# Side-Chain Preferences at an Antibody Interface with Cytochrome c556

The surface of cytochrome c556 covered by this antibody Fv comprised two helical stretches and an adjoining loop. Along the helices, glycines and alanines lay among phenylalanines and lysines, while the loop presented a glutamate.

Target sequence: MKLKHLILAAIAPTLVAGTGLAYAQFKKPEDAIKYRQSAFTVMANSFGKIAAVVKGEAPFNKDEVAKNAAVVAMISTLPWQAFGPGTEGGNALPGVWSDNAKFKAAGEKMQLAVASLNTAAQSGDQEAIKKAFGAAGATCKGCHDDFKKK

Starting binder: VH: QVQLQQSGPRLVRPSQTLSLTCAISGDSVDSFFSDWSWIRQSPSRGLEWLGRTMPYRPGGDDYAVSVKSRITVNPDTSRNQFTLQLNSVTPEDTALYYCARREFGFLPDEKEKYYWGQGTLVTVSS VL: QSALTQPASVSGSPGQSITISCTGTSSDVGRYQYFSWYQQHPDKAPKVLLYEVSKRPSGVSSRFSGSKSGNTASLTISGLQAEDQADYHCSSYAGSSGWVFGGGTKLTVL

Co-folded model of the target and the binder:
Amino acid sequence: MKLKHLILAAIAPTLVAGTGLAYAQFKKPEDAIKYRQSAFTVMANSFGKIAAVVKGEAPFNKDEVAKNAAVVAMISTLPWQAFGPGTEGGNALPGVWSDNAKFKAAGEKMQLAVASLNTAAQSGDQEAIKKAFGAAGATCKGCHDDFKKK
Amino acid sequence: QVQLQQSGPRLVRPSQTLSLTCAISGDSVDSFFSDWSWIRQSPSRGLEWLGRTMPYRPGGDDYAVSVKSRITVNPDTSRNQFTLQLNSVTPEDTALYYCARREFGFLPDEKEKYYWGQGTLVTVSS
Amino acid sequence: QSALTQPASVSGSPGQSITISCTGTSSDVGRYQYFSWYQQHPDKAPKVLLYEVSKRPSGVSSRFSGSKSGNTASLTISGLQAEDQADYHCSSYAGSSGWVFGGGTKLTVL
Repeated sequence: MKLKHLILAAIAPTLVAGTGLAYAQFKKPEDAIKYRQSAFTVMANSFGKIAAVVKGEAPFNKDEVAKNAAVVAMISTLPWQAFGPGTEGGNALPGVWSDNAKFKAAGEKMQLAVASLNTAAQSGDQEAIKKAFGAAGATCKGCHDDFKKK
Repeated sequence: QVQLQQSGPRLVRPSQTLSLTCAISGDSVDSFFSDWSWIRQSPSRGLEWLGRTMPYRPGGDDYAVSVKSRITVNPDTSRNQFTLQLNSVTPEDTALYYCARREFGFLPDEKEKYYWGQGTLVTVSS
Repeated sequence: QSALTQPASVSGSPGQSITISCTGTSSDVGRYQYFSWYQQHPDKAPKVLLYEVSKRPSGVSSRFSGSKSGNTASLTISGLQAEDQADYHCSSYAGSSGWVFGGGTKLTVL
């Protein structure tokens, strides 16, 4: 009995490839919530390091700014897969699902803004970085104001 | 109409912990890119920044060297407030304590916004 | 680790311009762009006049301007008015030391 159940579960590991429910390769809703919250935490940390430079609280270092901007840009593509149907909860407001078109538009605007920040960071142009950082931050705030619990 | 309202004791004995609370109305303590600080003022030392919490940047909190071993600044989203705890106080900790918020502006031409609590005079005395 | 150095007092007549200096070190004023000036009237909380050396929050008059060179920053008040009589404090970010303040300057308007 025990081995038979384990074998059946093991044989179905291709479930990831063929059986994903909405968005996901997530087995439970709480896994999706943990995934998106972790992604936002990583983004916020790297974005915050760039913020320190833009605010004048750290000296400019091109390589460090470029590294953090690249992290923000890469991670910015990940959380959306974890907002599928049945994943309500965490700090997300119901509007994420009930007004999903607006939520997706806000996410796409943020992804474009952080991609532009990454381009500016790779150039090392400090004024371009400050401008792109401000634009990216505004999109993060806009999404939070509409879709995150206060 | 963001407002900061302070509360806490006005008299604390030496060696005790000073605990002050700053309650926030009109916005959330975990609002994006806001720094939440405690600042004190005394005749002998003038203005002193004590520390800040930055809920948007985990692990980004920082504290003045002079108090770093004794201080904690904690956000509390469930009560929408942030607190100061200063351990092992001495008469040199007697001061007027302020809580303050700095809000970063993101849009072009958007300026930083600053908010202050009303101040709490704390005396440390036997 | 010294506080930032400000003159203890300055004075001026209405309509004049005055400048208040604030001198730090290469580890604070000379290193970090985030530098602020505060105005404080008696029995009131400080008010931010300038941040990032020369930027004004909303509601702060353009009569207040700021500059920085090397380890020294300056606040200039043009067209001095009676309500400008107050204490003025400078502050600089200082990295792992956090924020450091000057001792304050008392401005008297004659």

All structures and effects on binding were computed rather than measured. Binder residues carry the prefix VH or VL, target residues carry none, and numbering is sequential along each chain. Each round edited the best design so far, the incumbent, and was judged against it.

## 1. VH F33Y and VH Y56F

Given VH F33Y and VH Y56F, the starting design was predicted to bind worse, and it remained the incumbent. VH F33 had rested against F47, and VH Y56 had hydrogen-bonded to K55. Adding a hydroxyl at a nonpolar contact or removing one from a polar contact could each be costly, but the variant could not be placed reliably.

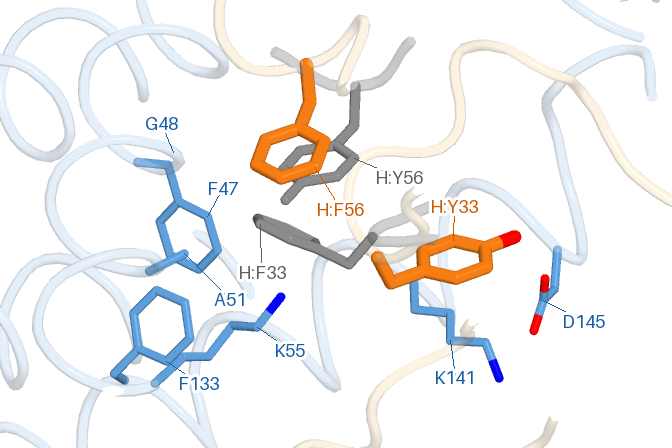
VH F33Y and VH Y56F, with old side chains in gray, new ones in orange, and target residues, including F47, K55 and F133, in blue. Dashes in these pictures mark polar contacts in a single prediction; the text follows the consensus of the predictions, so the two can differ.

## 2. VL W99Y

The VL W99Y variant looked like a far better binder in the model and became the incumbent. Tryptophan had only grazed E57, whereas tyrosine hydrogen-bonded to it, plausibly because its hydroxyl could reach the carboxylate. VL Q33 and VL Y34 also gained backbone hydrogen bonds with G56. Elsewhere, VH F106 exchanged F133 for K141, and VH L107 left A138.

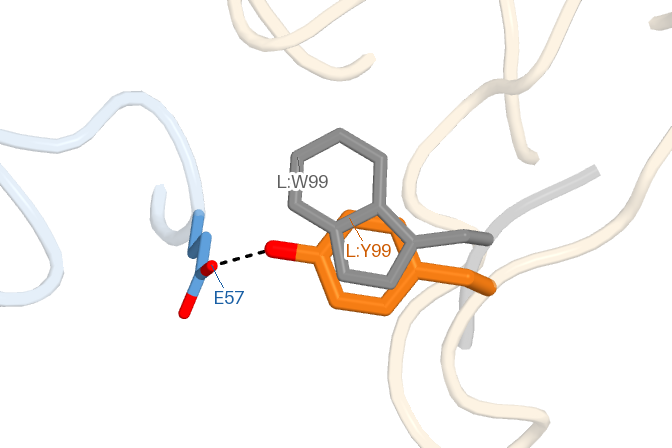
VL W99Y with target residue E57.

## 3. VH D35R and VH F106R

Relative to the incumbent, VH D35R with VH F106R sharply lowered predicted affinity, and both were dropped. VH D35 had formed a salt bridge with K55, and VH F106 had covered G137, A138 and K141. No dependable complex emerged, though either arginine might have been repelled by the nearby target lysine.

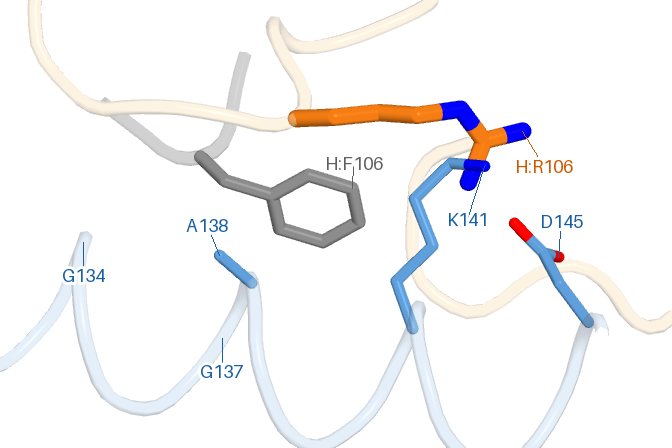
VH F106R laid onto the incumbent's pose, with G137, A138 and K141.

## 4. VH F33L and VH F106I

With VH F33L and VH F106I, the binder was expected to bind better, and both were carried forward. VH L33 kept F133 but ceded F47 and G137 to VH F32, which left H144. VH I106 added G134 to its predecessor's contacts, and VH R102 gained a hydrogen bond to the K55 backbone. Smaller aliphatic groups may have fitted the helices more comfortably, although neither edit was tested alone.

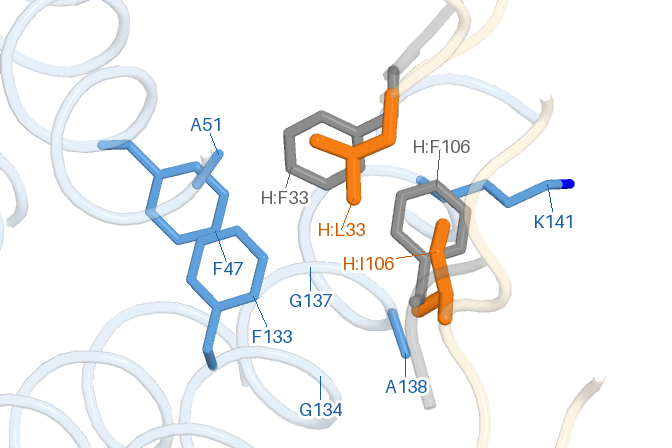
VH F33L and VH F106I with F47, F133, G134, G137, A138 and K141.

## 5. VH I106T

The modelled VH I106T variant appeared neither a better nor a worse binder, so isoleucine stayed. Threonine held none of the contacts with G134, G137, A138 and K141, while VH F32 reached H144 and VH L33 reached G137. Either those gains compensated, or packing at VH position 106 contributed little.

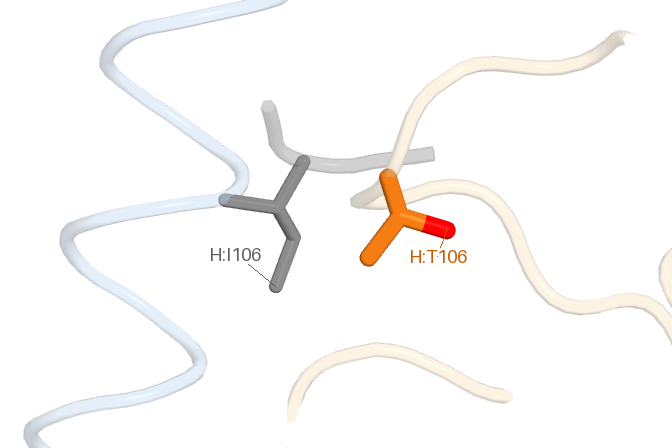
VH I106T, with the old binder laid onto the new pose and no target residue near enough to draw.

## 6. VH R57E and VL Q33G

Together, VH R57E and VL Q33G greatly reduced computed affinity and were discarded. VH R57 had lain against G48 and K49, and VL Q33 had shared a backbone hydrogen bond with G56. Charge reversal or added loop flexibility could have been responsible, but the variant's placement was too uncertain to tell.

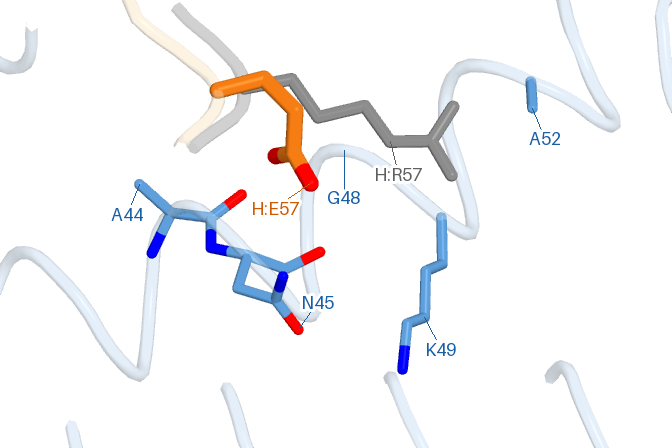
VH R57E laid onto the incumbent's pose, with N45, G48 and K49.

## 7. VH P58G and VL Y99D

Given VH P58G and VL Y99D, the binder was predicted to bind far worse, and the incumbent stood. VH P58 had contacted T41 and A44 and made a backbone hydrogen bond to N45, while VL Y99 had bonded to E57. The new geometry was unresolved. Glycine may have loosened its loop, and aspartate may have repelled E57.

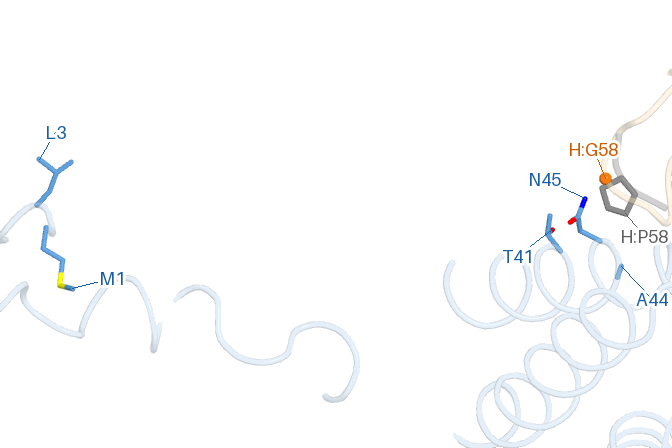
VH P58G with T41, A44 and N45.

## 8. VH Y56F

On its own, VH Y56F gave what looked like a worse binder in the model and was not kept. The hydrogen bond to K55 vanished, leaving a ring that merely brushed A44. K55 also lost its salt bridge with VH D35 and its backbone bond with VH R102, suggesting that the hydroxyl helped organize a wider polar network.

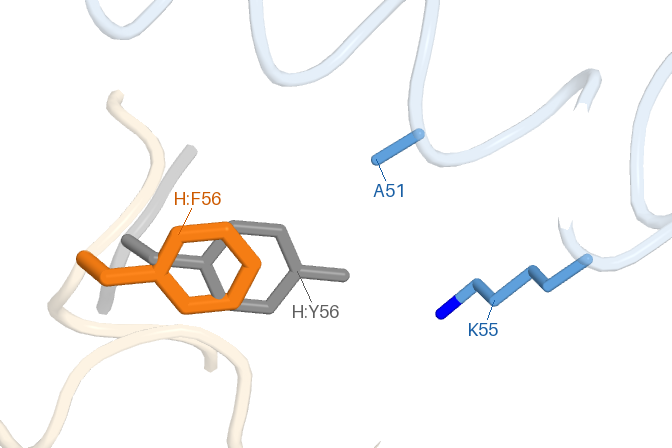
VH Y56F with A51 and K55.

## 9. VH F32M and VL Y32R

Against the incumbent, VH F32M with VL Y32R lowered predicted affinity steeply, and neither was retained. Methionine preserved contact with F47 and C140 but lost G137. VL Y32 had lain along E57, A58 and P59, whereas arginine found no lasting partner despite the acidic loop. Lost aromatic packing at either site was a plausible cause.

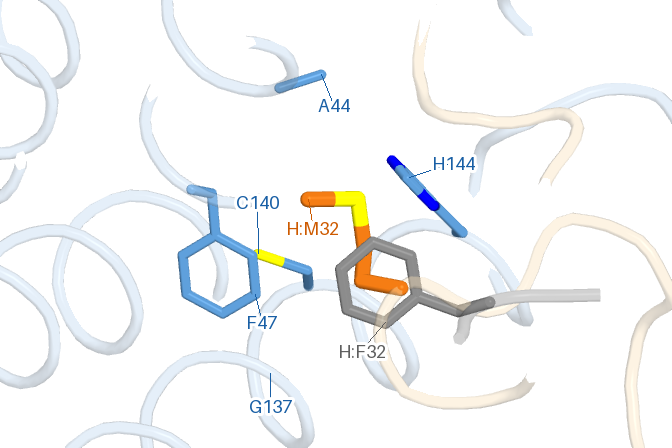
VH F32M with F47, G137, C140 and H144.

## 10. VH R57D and VH F104L

The variant carrying VH R57D and VH F104L was modelled as a far worse binder and set aside. Aspartate scarcely reached G48, where arginine had covered G48 and K49. Leucine kept K55 but lost the ring's contacts with V54 and F133. Both replacements were smaller and probably left the surface less well filled.

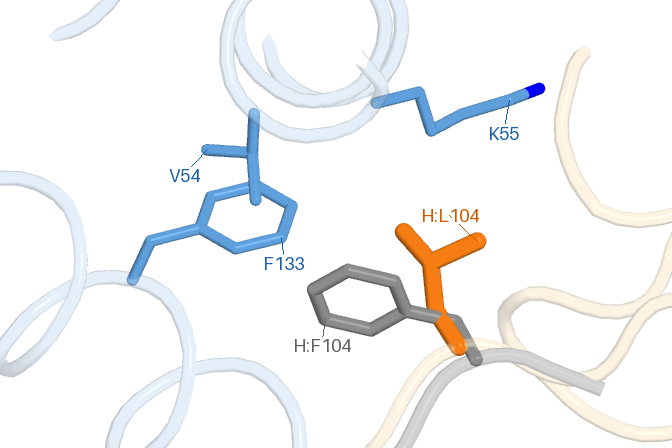
VH F104L with V54, K55 and F133.

## 11. VH D30K and VH D35G

VH D30K with VH D35G took computed affinity far below that of the incumbent, which stayed. The aspartates had formed salt bridges with K148 and K55, respectively. Neither replacement engaged the target consistently, and the binder sat differently, suggesting that one or both charge pairs had helped orient it.

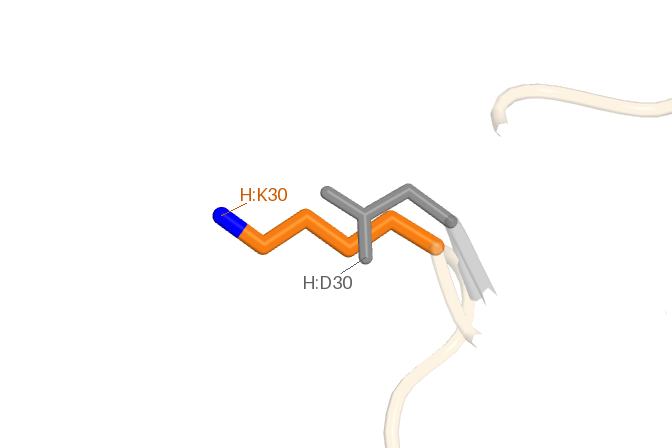
VH D30K, with the old binder laid onto the new pose and no target residue within drawing range.

## 12. VH R57Y and VL Q33R

With VH R57Y and VL Q33R, the binder was expected to bind better, and it became the incumbent. VH Y57 added N45 to the contacts with G48 and K49, perhaps because a flat ring suited the helix around a glycine. VL R33 kept the backbone bond with G56 and added hydrogen bonds to the V53 and V54 backbone, although it approached the like charge of K130. VH R102 lost its bond to K55. Either edit could have supplied the gain.

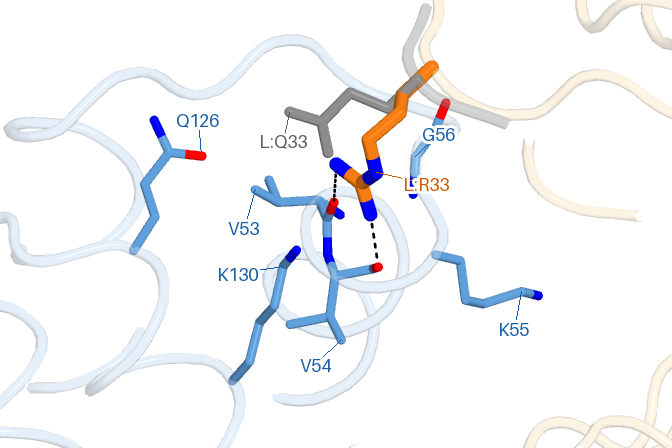
VL Q33R with V53, V54, G56 and K130.

## 13. VH I106L and VL R33G

The variant with VH I106L and VL R33G looked about equal to the incumbent in predicted binding and was not adopted. Leucine retained only G137 from the isoleucine's patch, and glycine retained only the backbone bond with G56. Unless the edits offset each other, neither side chain was essential. By inference, VH R57E became the likelier cause of the loss in round 6.

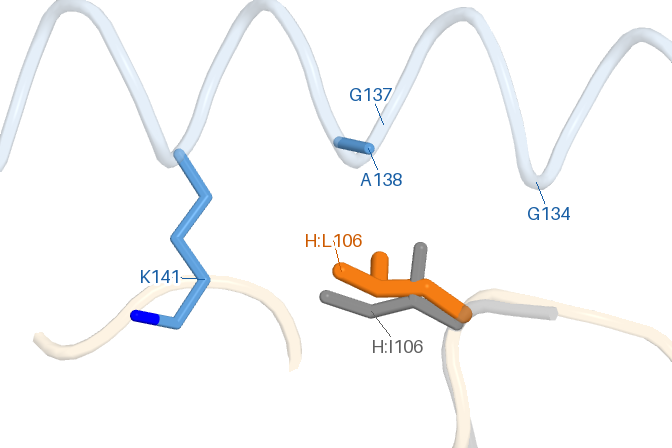
VH I106L with G134, G137, A138 and K141.

## 14. VH R102Y and VL R31W

Measured against the incumbent's computed affinity, VH R102Y with VL R31W brought a large predicted drop, and both were rejected. VH R102 had formed a salt bridge with E57, whereas VL R31 had only skimmed P59. With no trustworthy structure for the variant, the lost charge pair was the simpler explanation, though the bulky tryptophan could also have interfered.

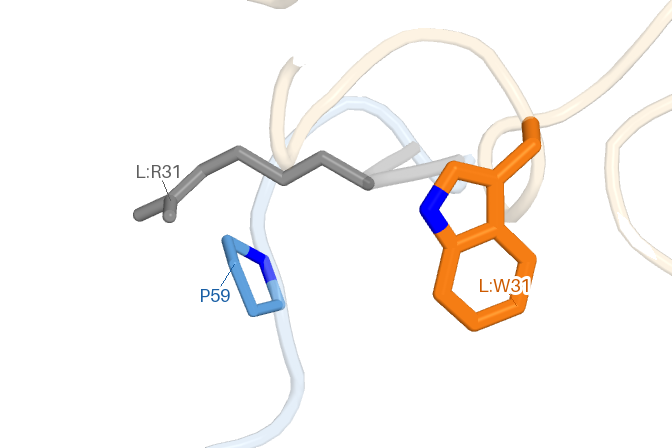
VL R31W laid onto the incumbent's pose, with P59.

## 15. VH Y57R and VH D109S

Given VH Y57R and VH D109S, the binder was predicted to bind worse, and neither was kept. Arginine held G48 and K49 but lost N45, and VH I106 left G134. VH position 109 made no persistent contact before or after. This agreed with a preference for VH Y57, although an indirect effect of the serine remained possible.

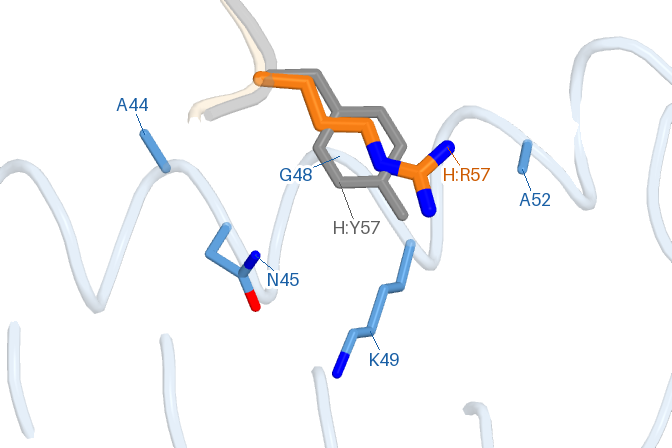
VH Y57R with N45, G48 and K49.

## The resulting design and the target's preferences

The best design was that of round 12, carrying VH F33L, VH R57Y, VH F106I, VL Q33R and VL W99Y. It was predicted to bind far better than the start, with a confidently modelled interface.

Final binder: VH: QVQLQQSGPRLVRPSQTLSLTCAISGDSVDSFLSDWSWIRQSPSRGLEWLGRTMPYYPGGDDYAVSVKSRITVNPDTSRNQFTLQLNSVTPEDTALYYCARREFGILPDEKEKYYWGQGTLVTVSS VL: QSALTQPASVSGSPGQSITISCTGTSSDVGRYRYFSWYQQHPDKAPKVLLYEVSKRPSGVSSRFSGSKSGNTASLTISGLQAEDQADYHCSSYAGSSGYVFGGGTKLTVL

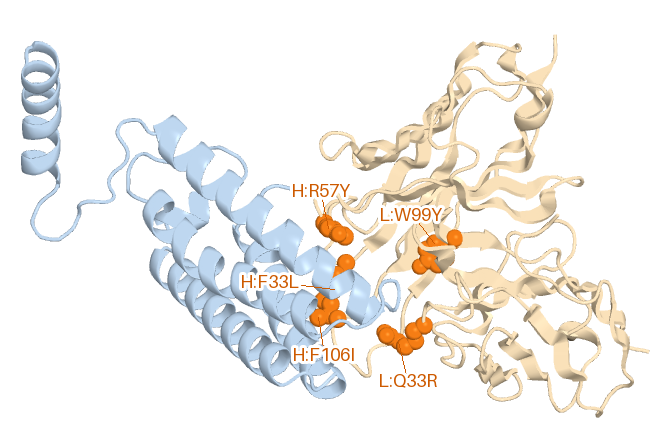
The whole final complex, with the target in pale blue, the binder in pale orange, and side chains differing from the start as orange spheres.

The predictions favored a polar network around K55, G56 and E57. Single edits supported tyrosine at VL 99, bonding to E57, and at VH 56, bonding to K55. Paired edits less directly favored acidic VH D30 and VH D35 opposite K148 and K55, and basic VH R102 opposite E57.

Around that network, again on paired evidence, the predictions favored aromatic rings at VH 32, VH 57, VH 104 and VL 32, leucine at VH 33, and proline at VH 58. VH 106 tolerated isoleucine, leucine or threonine, and VL 33 appeared to need mainly its backbone. The changes they argued against were removing the hydrogen-bonding hydroxyls, erasing or reversing salt-bridge charges, replacing those aromatic rings, and placing acidic residues at VH 57 or VL 99.